# A minibinder for a MotY N-terminal domain-containing protein

The target was a MotY N-terminal domain-containing protein from a Gammaproteobacteria bacterium.

Target sequence: MLTKNNTDTLRLRSLLFSMLVIASSSSAAEFEVGEPWKTIEGWQIRVDRSLDNSCFLIRRYPDNSLLQLGYNKPSQSMYIMVGSPSWQSLEAGEKQPITLRFGHAEPRVIQANRVEQYGVPVLVAGLGPYEKLGDFMNEFMLKHSLRVEYPNAAALRLSLKSSFKGVAVLKDCQKRFDKMEPEKD

Starting binder sequence: MTREEVLYDFLNFLLDIYLFMKRNPKSIRRKYRREFRRQFRRKLRRYGRFLSRDELRRLRELFREAI

Folding the sequences together gives this model.
Amino acid sequence: MLTKNNTDTLRLRSLLFSMLVIASSSSAAEFEVGEPWKTIEGWQIRVDRSLDNSCFLIRRYPDNSLLQLGYNKPSQSMYIMVGSPSWQSLEAGEKQPITLRFGHAEPRVIQANRVEQYGVPVLVAGLGPYEKLGDFMNEFMLKHSLRVEYPNAAALRLSLKSSFKGVAVLKDCQKRFDKMEPEKD
Amino acid sequence: MTREEVLYDFLNFLLDIYLFMKRNPKSIRRKYRREFRRQFRRKLRRYGRFLSRDELRRLRELFREAI
């Protein structure tokens, strides 16, 4: 029985590929993360059940780039995600520095991981614990744009229009889900 | 208080107003609009000199959107 695991694994992989082809007729929602909660002026607020009901905001742009800002309740911190179809050549899994610039403010350098999500390459970076986020959140709500740069790649310029309202709804979402009992099976 | 802390306090104040207005019917929003303007002006008098002209203009803009 142990000597035939590889044969059984290959048959299971073939069946999964067949089922995946059938599932490929599904809507674009296959790339959606989290459950929808509210939308405000281009910002979607959603809940990630896998992160202890951590709420996040996400904006998709006409060029298929994206910006996501969310809570990570298990680690009591926040994170940012930025993605672009123009970032196709970077190897997954390696940490790299990225530069964030809000409007004309001083740039910040943070460490990011490359992941594949939402059908485009995405860079994910931790922003640190809640008590150290004041300056970042001030800039996110006050400034009109975010420029993202990393070595040897095209810079990404993202509108922050209505980010203040997005953050308001994000905080409201998290307050609501912090009061809820754990979801039952 | 540092400039960062002043901005954070202003922005949290504005976030609370925005959420209050969003949660309440028009009659309640109209009733409290004058009070929120008074509170905002008080904050500007007390802390506004720690902020730049551009920051103050942005906070006034956000306040207008919130009420």
């Amino acid at each position: 029985m142990l000597t035939k695991n590889n044969t059984d694994t290959l048959r299971l992989r073939s069946l999964l590929f067949s089922m995946l082809v059938i599932a490929s007729s599904s809507s674009a929602a296959e790339f959606e993360v989290g459950e929808p909660w509210k939308t405000i002026e281009g910002w979607q607020i959603r809940v990630d059940r896998s992160l202890d009901n951590s709420c996040f905001l996400i904006r998709r742009y006409p060029d298929n780039s994206l910006l996501q800002l969310g809570y990570n309740k298990p680690s009591q911190s926040m994170y940012i995600m930025v993605g672009s179809p123009s970032w196709q050549s970077l190897e997954a899994g390696e940490k790299q520095p990225i530069t964030l610039r809000f409007g004309h403010a001083e740039p910040r350098v943070i460490q990011a991981n490359r992941v594949e999500q939402y059908g485009v390459p995405v860079l994910v970076a931790g922003l640190g614990p809640y008590e150290k986020l004041g300056d970042f959140m001030n800039e996110f709500m006050l400034k009109h744009s975010l420029r993202v740069e990393y070595p040897n790649a095209a810079a990404l310029r993202l509108s922050l229009k209505s980010s203040f309202k997005g953050v308001a709804v994000l905080k409201d979402c998290q307050k609501r889900f912090d009061k809820m009992e754990p979801e039952k099976d | 208080m540092t400039r960062e802390e002043v901005l954070y306090d202003f922005l949290n104040f504005l976030l609370d107003i925005y959420l209050f207005m969003k949660r309440n019917p028009k009659s309640i929003r109209r009733k409290y609009r004058r009070e929120f303007r008074r509170q905002f002006r008080r904050k500007l008098r007390r802390y506004g000199r720690f902020l730049s002209r551009d920051e103050l203009r942005r906070l006034r803009e956000l306040f207008r959107e919130a009420i």

Every structure and every effect on binding described here was computed, and none was measured.

## The surface around target Phe164

The first mutant carried the binder swaps Tyr18→Glu and Glu65→Gly. Tyr18, in the first helix, lay against target Phe164, Lys165 and Ala168, while Glu65, in the third, grazed Lys165. The mutant scored far below the parent sequence, which was kept. Glu18 reached the same neighbors, but Gly65 made no steady contact. A carboxylate probably covered this largely nonpolar patch less well than a ring, and glycine may have loosened its helix.

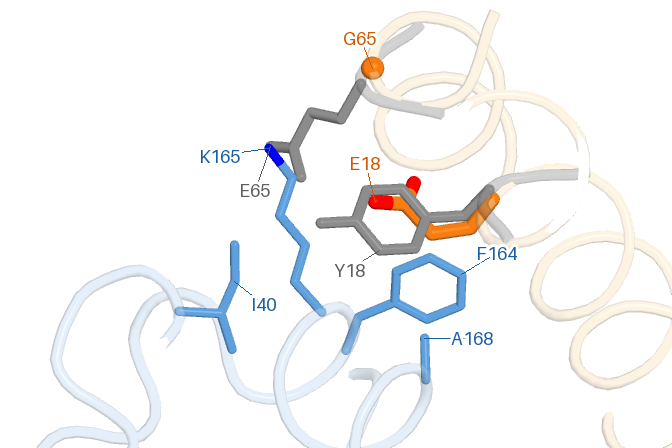
Tyr18→Glu and Glu65→Gly near target Phe164, Lys165 and Ala168, with old side chains gray, new ones orange and target residues blue. In every panel, a dashed line is a polar contact in that particular model; the text follows the consensus of the predictions, so the two can differ.

Leu15→Lys was paired with Tyr18→Leu. Leu15 had nestled among target Met141, Phe164, Val167, Ala168 and Lys171, beside the patch under Tyr18. The calculation strongly disfavored the pair. Lys15 lost Met141 and Val167, and Leu18 lost Ala168. Thinner packing and a positive charge near target Lys171 were both plausible causes.

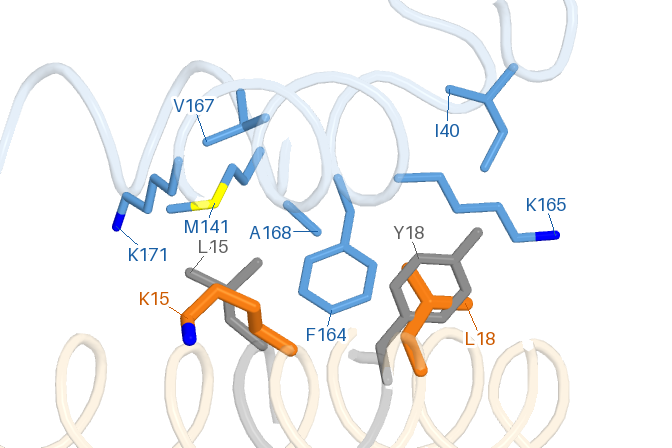
Leu15→Lys and Tyr18→Leu with target Met141, Phe164, Ala168 and Lys171.

Tyr8→Asp and Leu62→Phe altered binder residues that rested, respectively, on target Gly134 and Asn138 and on target Phe164. This mutant ranked worse. Asp8 only brushed Asn138, whereas Phe62 extended its reach to target Met141 and Leu142. The added packing may have been outweighed by placing an acid near the region of target Asp135.

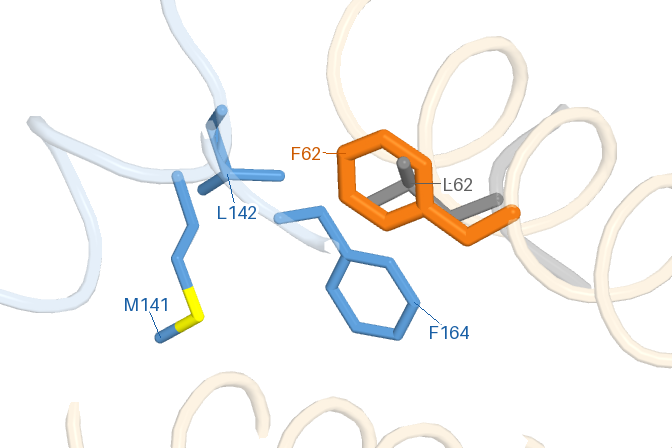
Leu62→Phe beside target Met141, Leu142 and Phe164.

Leu7→Glu and Leu15→Gln replaced leucines that touched target Leu142 and the surface from Met141 to Lys171, respectively. The swaps were predicted to be tolerated, ranking about level with the parent sequence, but were not carried forward. Glu7 still leaned on Leu142. Gln15 hydrogen-bonded to target Lys171 and the Phe164 backbone, and binder Asn12 also bonded to Lys171. These polar links perhaps made up for lost nonpolar packing.

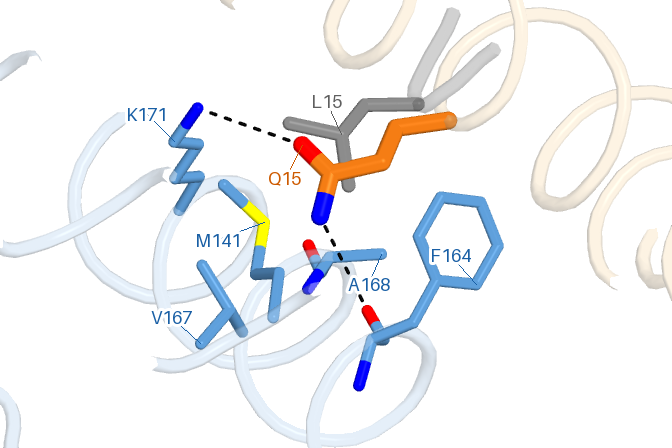
Leu15→Gln among target Phe164, Ala168 and Lys171.

## The ends and middle of the first helix

Glu4→Leu came with Leu62→Ile. Binder Glu4 had hydrogen-bonded to the backbone of target Asp135, despite their like charges, and Leu62 had touched target Phe164. The pair was predicted to diminish binding sharply. Leu4 kept a backbone hydrogen bond with target Asn138 but lost the bond to Asp135, while Ile62 stayed on Phe164. That bond may have been worth more than relief from repulsion, although isoleucine also suits helices less well than leucine.

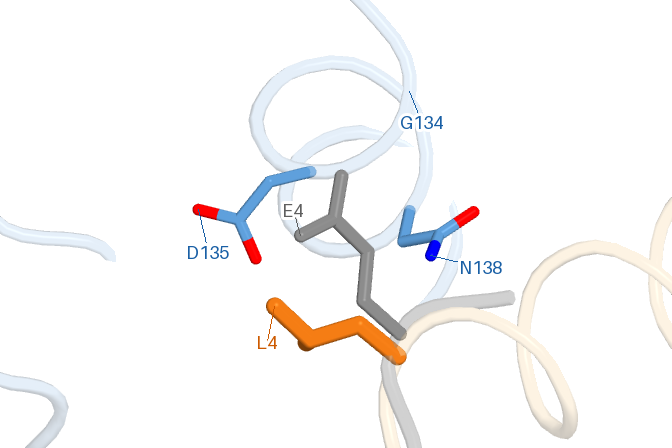
Glu4→Leu beside target Gly134, Asp135 and Asn138.

Leu14→Phe and Leu15→Trp enlarged adjacent binder residues that both touched target Phe164. The mutant ranked far worse. Both rings retained the leucines' partners, and binder Tyr8 slipped off target Gly134. The contacts explained little, though the extra bulk may have hindered seating of the helix.

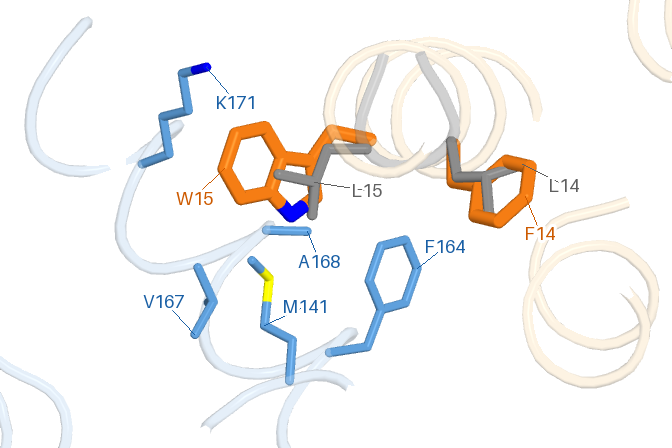
Leu14→Phe and Leu15→Trp facing target Met141, Phe164 and Ala168.

Leu15→Tyr and Leu19→Phe changed residues that shared target Ala168, with Leu19 also reaching target Asp172. The combination was predicted to be severely damaging. No reliable bound arrangement emerged, so crowding over the small alanine remained a conjecture.

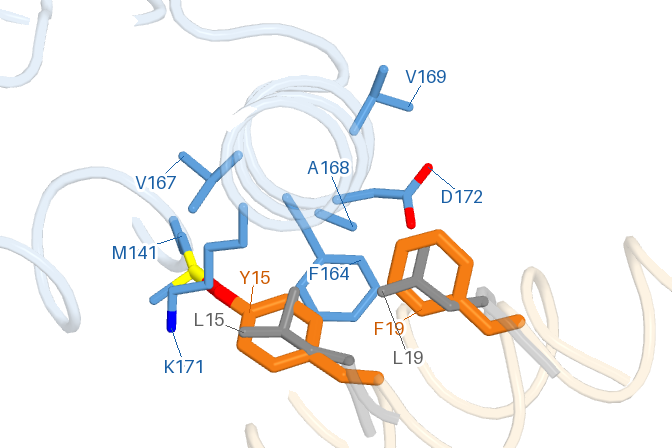
Leu15→Tyr and Leu19→Phe near target Ala168, Lys171 and Asp172.

## The edges of the interface

Arg23→Lys was combined with Ala66→Ser. Binder Arg23 formed a salt bridge with target Asp172, while Ala66, in the third helix, had no lasting target contact. The mutant scored above the parent sequence and replaced it, so both swaps were carried forward. Lys23 preserved the salt bridge, Ser66 skimmed target Phe164, and binder Leu11 gained contact with that ring. The last change had also appeared in poorer mutants, so the contacts left the gain largely unexplained.

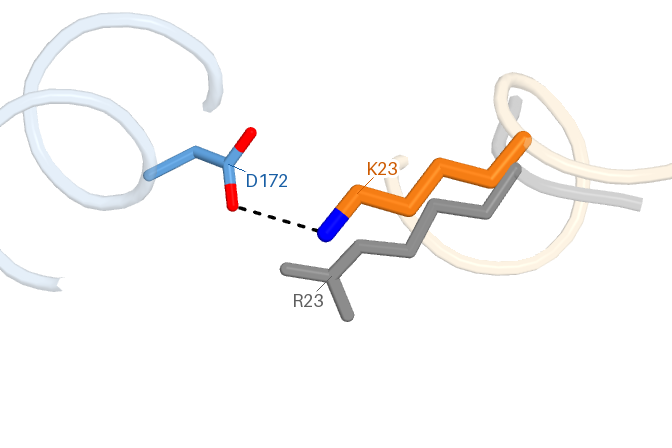
Arg23→Lys opposite target Asp172.

Phe40→Leu and Glu65→Asp shortened a second-helix residue with no steady target contact and the glutamate that grazed target Lys165. The result fell far below the new parent sequence. Neither replacement held a target contact, and the binder shifted: its Arg3 formed a salt bridge with target Asp135, while its Leu7 left target Leu142. Phe40 may have supported the binder's own fold, or position 65 may have needed glutamate's reach.

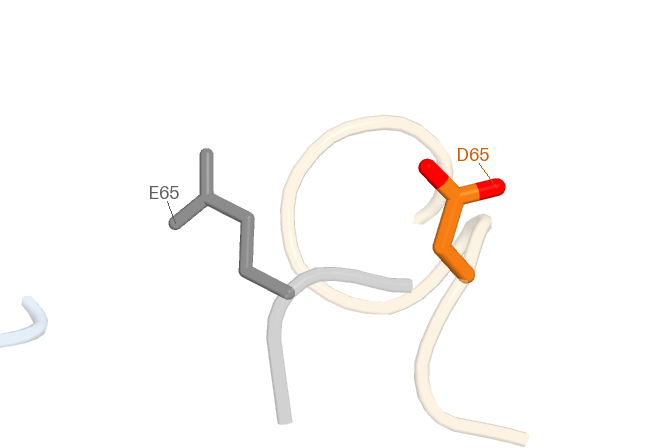
Glu65→Asp, with the old binder laid onto the new pose and no target residue close enough to draw.

Glu4→Met and Leu14→Lys affected the binder's contacts with target Asp135 and Asn138 at one site and Phe164 at the other. The calculation heavily disfavored them and could not place the binder with confidence. Methionine would lack glutamate's polar tip, and lysine would bring charge against an aromatic ring; either could have been costly.

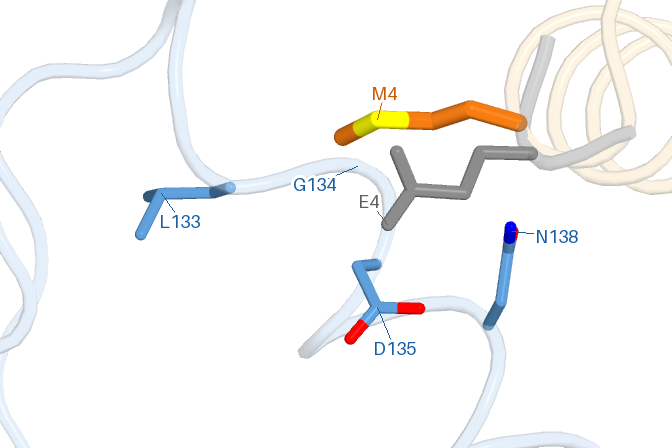
Glu4→Met near target Gly134, Asp135 and Asn138, with the mutant laid onto the parent's pose.

Glu4→Asp and Tyr18→Val trimmed the side chains lying on target Asp135 and on target Phe164, Lys165 and Ala168. This mutant ranked far worse. Asp4 remained near the like charge of Asp135 but lost its packing there and its bond to target Asn138, apparently keeping the liability without the benefits. Val18 retained tyrosine's neighbors, presumably covering them less fully.

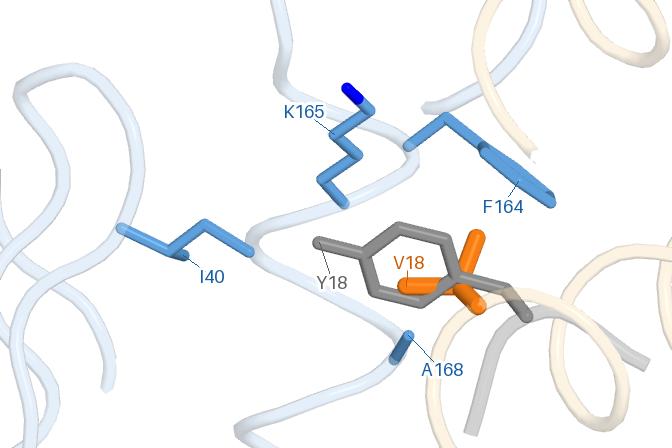
Tyr18→Val near target Ile40, Phe164, Lys165 and Ala168.

## The center around target Met141 and Leu142

Leu11→Tyr accompanied Leu15→Tyr. Binder Leu11 sat among target Asn138, Met141, Leu142 and Phe164, one helical turn from Leu15, which shared Met141 and Phe164. Binding was predicted to diminish greatly, and no trustworthy complex was obtained. The rings were probably too large for this closely packed center.

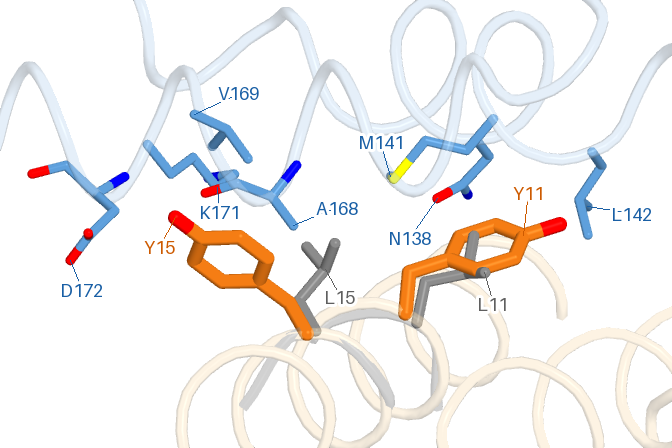
Leu11→Tyr and Leu15→Tyr near target Met141, Leu142 and Ala168, with the mutant laid onto the parent's pose.

Leu11→Arg and Tyr18→Trp changed that same central leucine and the tyrosine over target Phe164, Lys165 and Ala168. The mutant scored far below its parent. Arg11 hydrogen-bonded to target Asn138 and the Gly134 backbone but gave up Leu142 and Phe164. Trp18 reached target Ile40 and Val169 and also left Phe164. The new contacts seemingly could not repay the loss of central nonpolar packing.

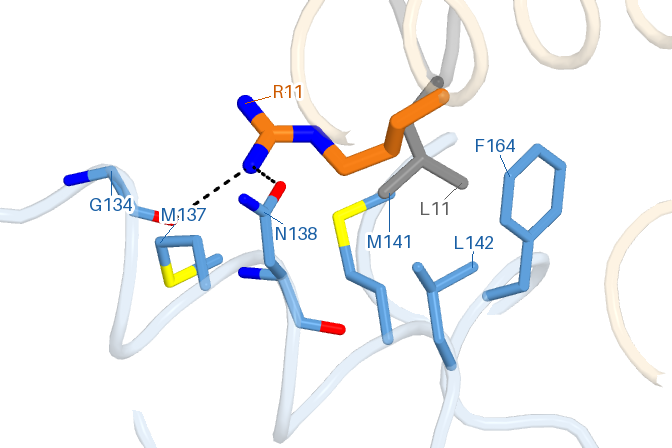
Leu11→Arg among target Gly134, Asn138, Met141, Leu142 and Phe164.

Glu4→Met and Tyr18→Glu brought together swaps at the binder's contacts with target Asp135 and the Phe164 patch. The pair was predicted to be highly damaging, and the binder's position was left uncertain. Each swap had appeared in an earlier poor mutant, but neither was tried alone, so the cost could not be divided.

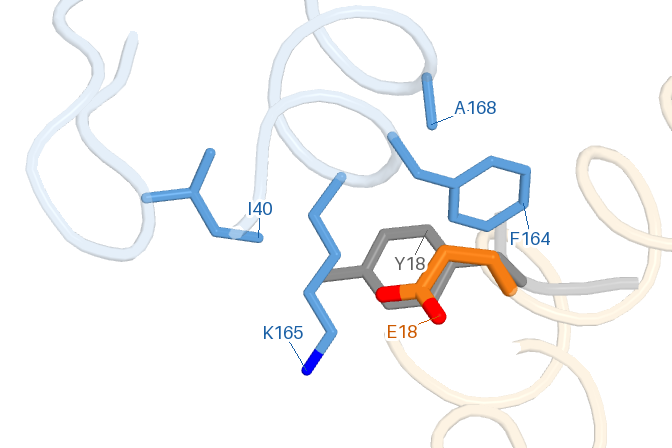
Tyr18→Glu near target Ile40, Phe164, Lys165 and Ala168.

Leu7→Tyr and Leu11→Phe replaced leucines that both pressed on target Asn138 and Leu142. The calculation strongly disfavored this mutant and yielded no dependable pose. Since phenylalanine is nonpolar like leucine, size and shape may have mattered here as well as polarity.

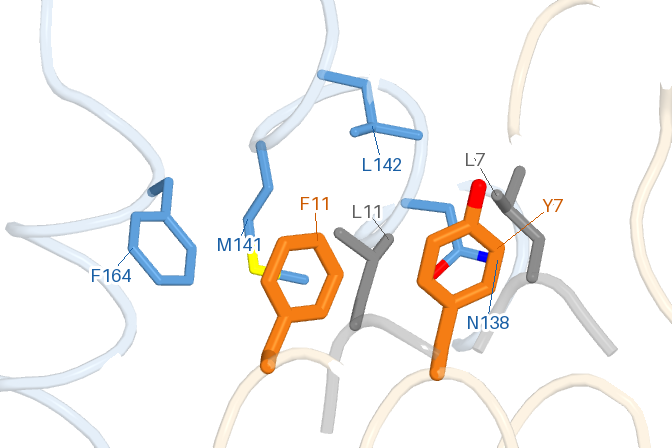
Leu7→Tyr and Leu11→Phe near target Asn138, Met141, Leu142 and Phe164.

## The flanks at target Gly134 and Lys171

Tyr8→Val and Leu15→Ile altered the ring over target Gly134 and Asn138 and the leucine spanning target Met141 to Lys171. They were predicted to boost binding, and both joined Lys23 and Ser66 in the parent sequence. Val8 touched only Gly134, while Ile15 kept Phe164, Ala168 and Lys171 but released Met141 and Val167. Compact nonpolar side chains may have let the helix sit more comfortably, though the shrinking contacts did not explain the gain and neither swap could be credited alone.

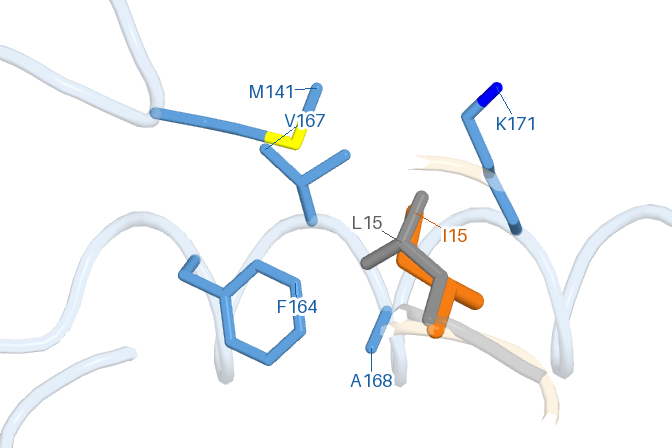
Leu15→Ile facing target Met141, Phe164, Val167, Ala168 and Lys171.

Ile15→Tyr was paired with Glu61→Arg. Ile15 lay on target Phe164, Ala168 and Lys171, whereas third-helix Glu61 had no stable target partner. The mutant ranked far worse and could not be confidently placed. Every mutant with an aromatic residue at position 15 had fared badly, which pointed to limited room there.

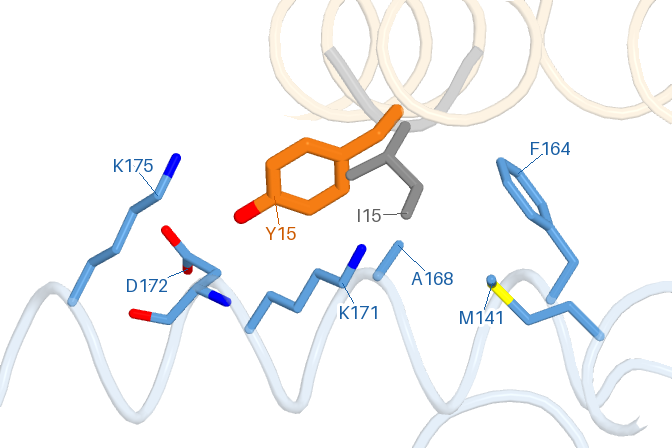
Ile15→Tyr near target Phe164, Ala168, Lys171 and Asp172.

Leu7→Thr and Asn12→Trp changed a binder residue resting on target Asn138 and Leu142 and another just reaching target Lys171. The mutant scored below the parent sequence, which was retained. Trp12 lay against Lys171, but Thr7 no longer reached Leu142. The longer glutamate had kept that contact and been tolerated, so reach may have mattered at position 7.

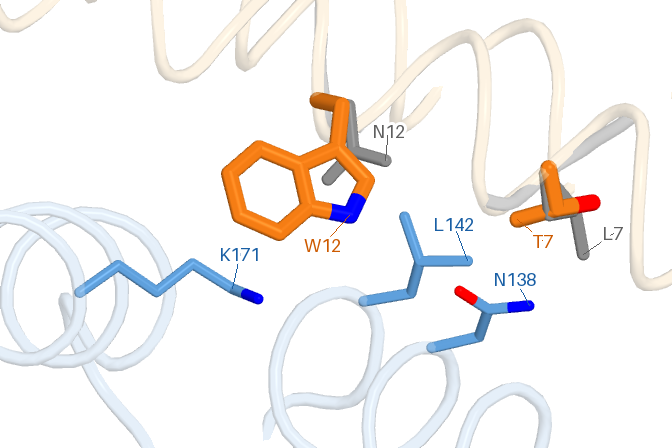
Leu7→Thr and Asn12→Trp with target Asn138, Leu142 and Lys171.

## What the target wanted from a binder

The best design carried Tyr8→Val, Leu15→Ile, Arg23→Lys and Ala66→Ser. It ranked far better than the start, and its interface was predicted with confidence.

Final binder sequence: MTREEVLVDFLNFLIDIYLFMKKNPKSIRRKYRREFRRQFRRKLRRYGRFLSRDELRRLRELFRESI

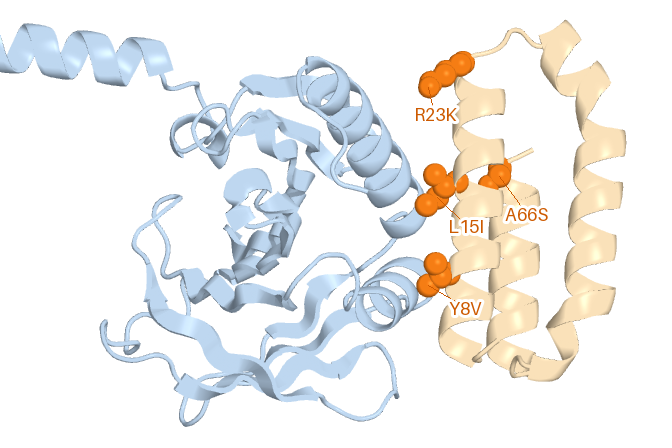
The final complex, with the target pale blue, the binder pale orange and side chains that differ from the start as orange spheres.

The predictions favored a stripe of aliphatic side chains along the binder's first helix: Leu7, Val8, Leu11, Leu14, Ile15 and Leu19. Together these covered target Gly134, Asn138, Met141, Leu142, Phe164 and Ala168. Binder Tyr18 and Leu62 completed the packing around Phe164, and no mutant that replaced either one matched its parent.

Polar contacts bordered this stripe. The calculations favored keeping binder Glu4 by target Asp135 and Asn138, and a positive residue at position 23 opposite target Asp172. Binder Arg58, never varied, bonded to the backbone of target Leu142 and lay against His144. Glutamate at 7 and glutamine at 15 were tolerated together.

Because swaps came in pairs, the cautions were inferences. The predictions argued against aromatic rings or positive charges at binder positions 11, 14 and 15, aspartate at 4 or 8, and a nonpolar residue at 4. They also argued against shortening Leu7 or Glu65, and against enlarging a side chain merely to reach more of the target.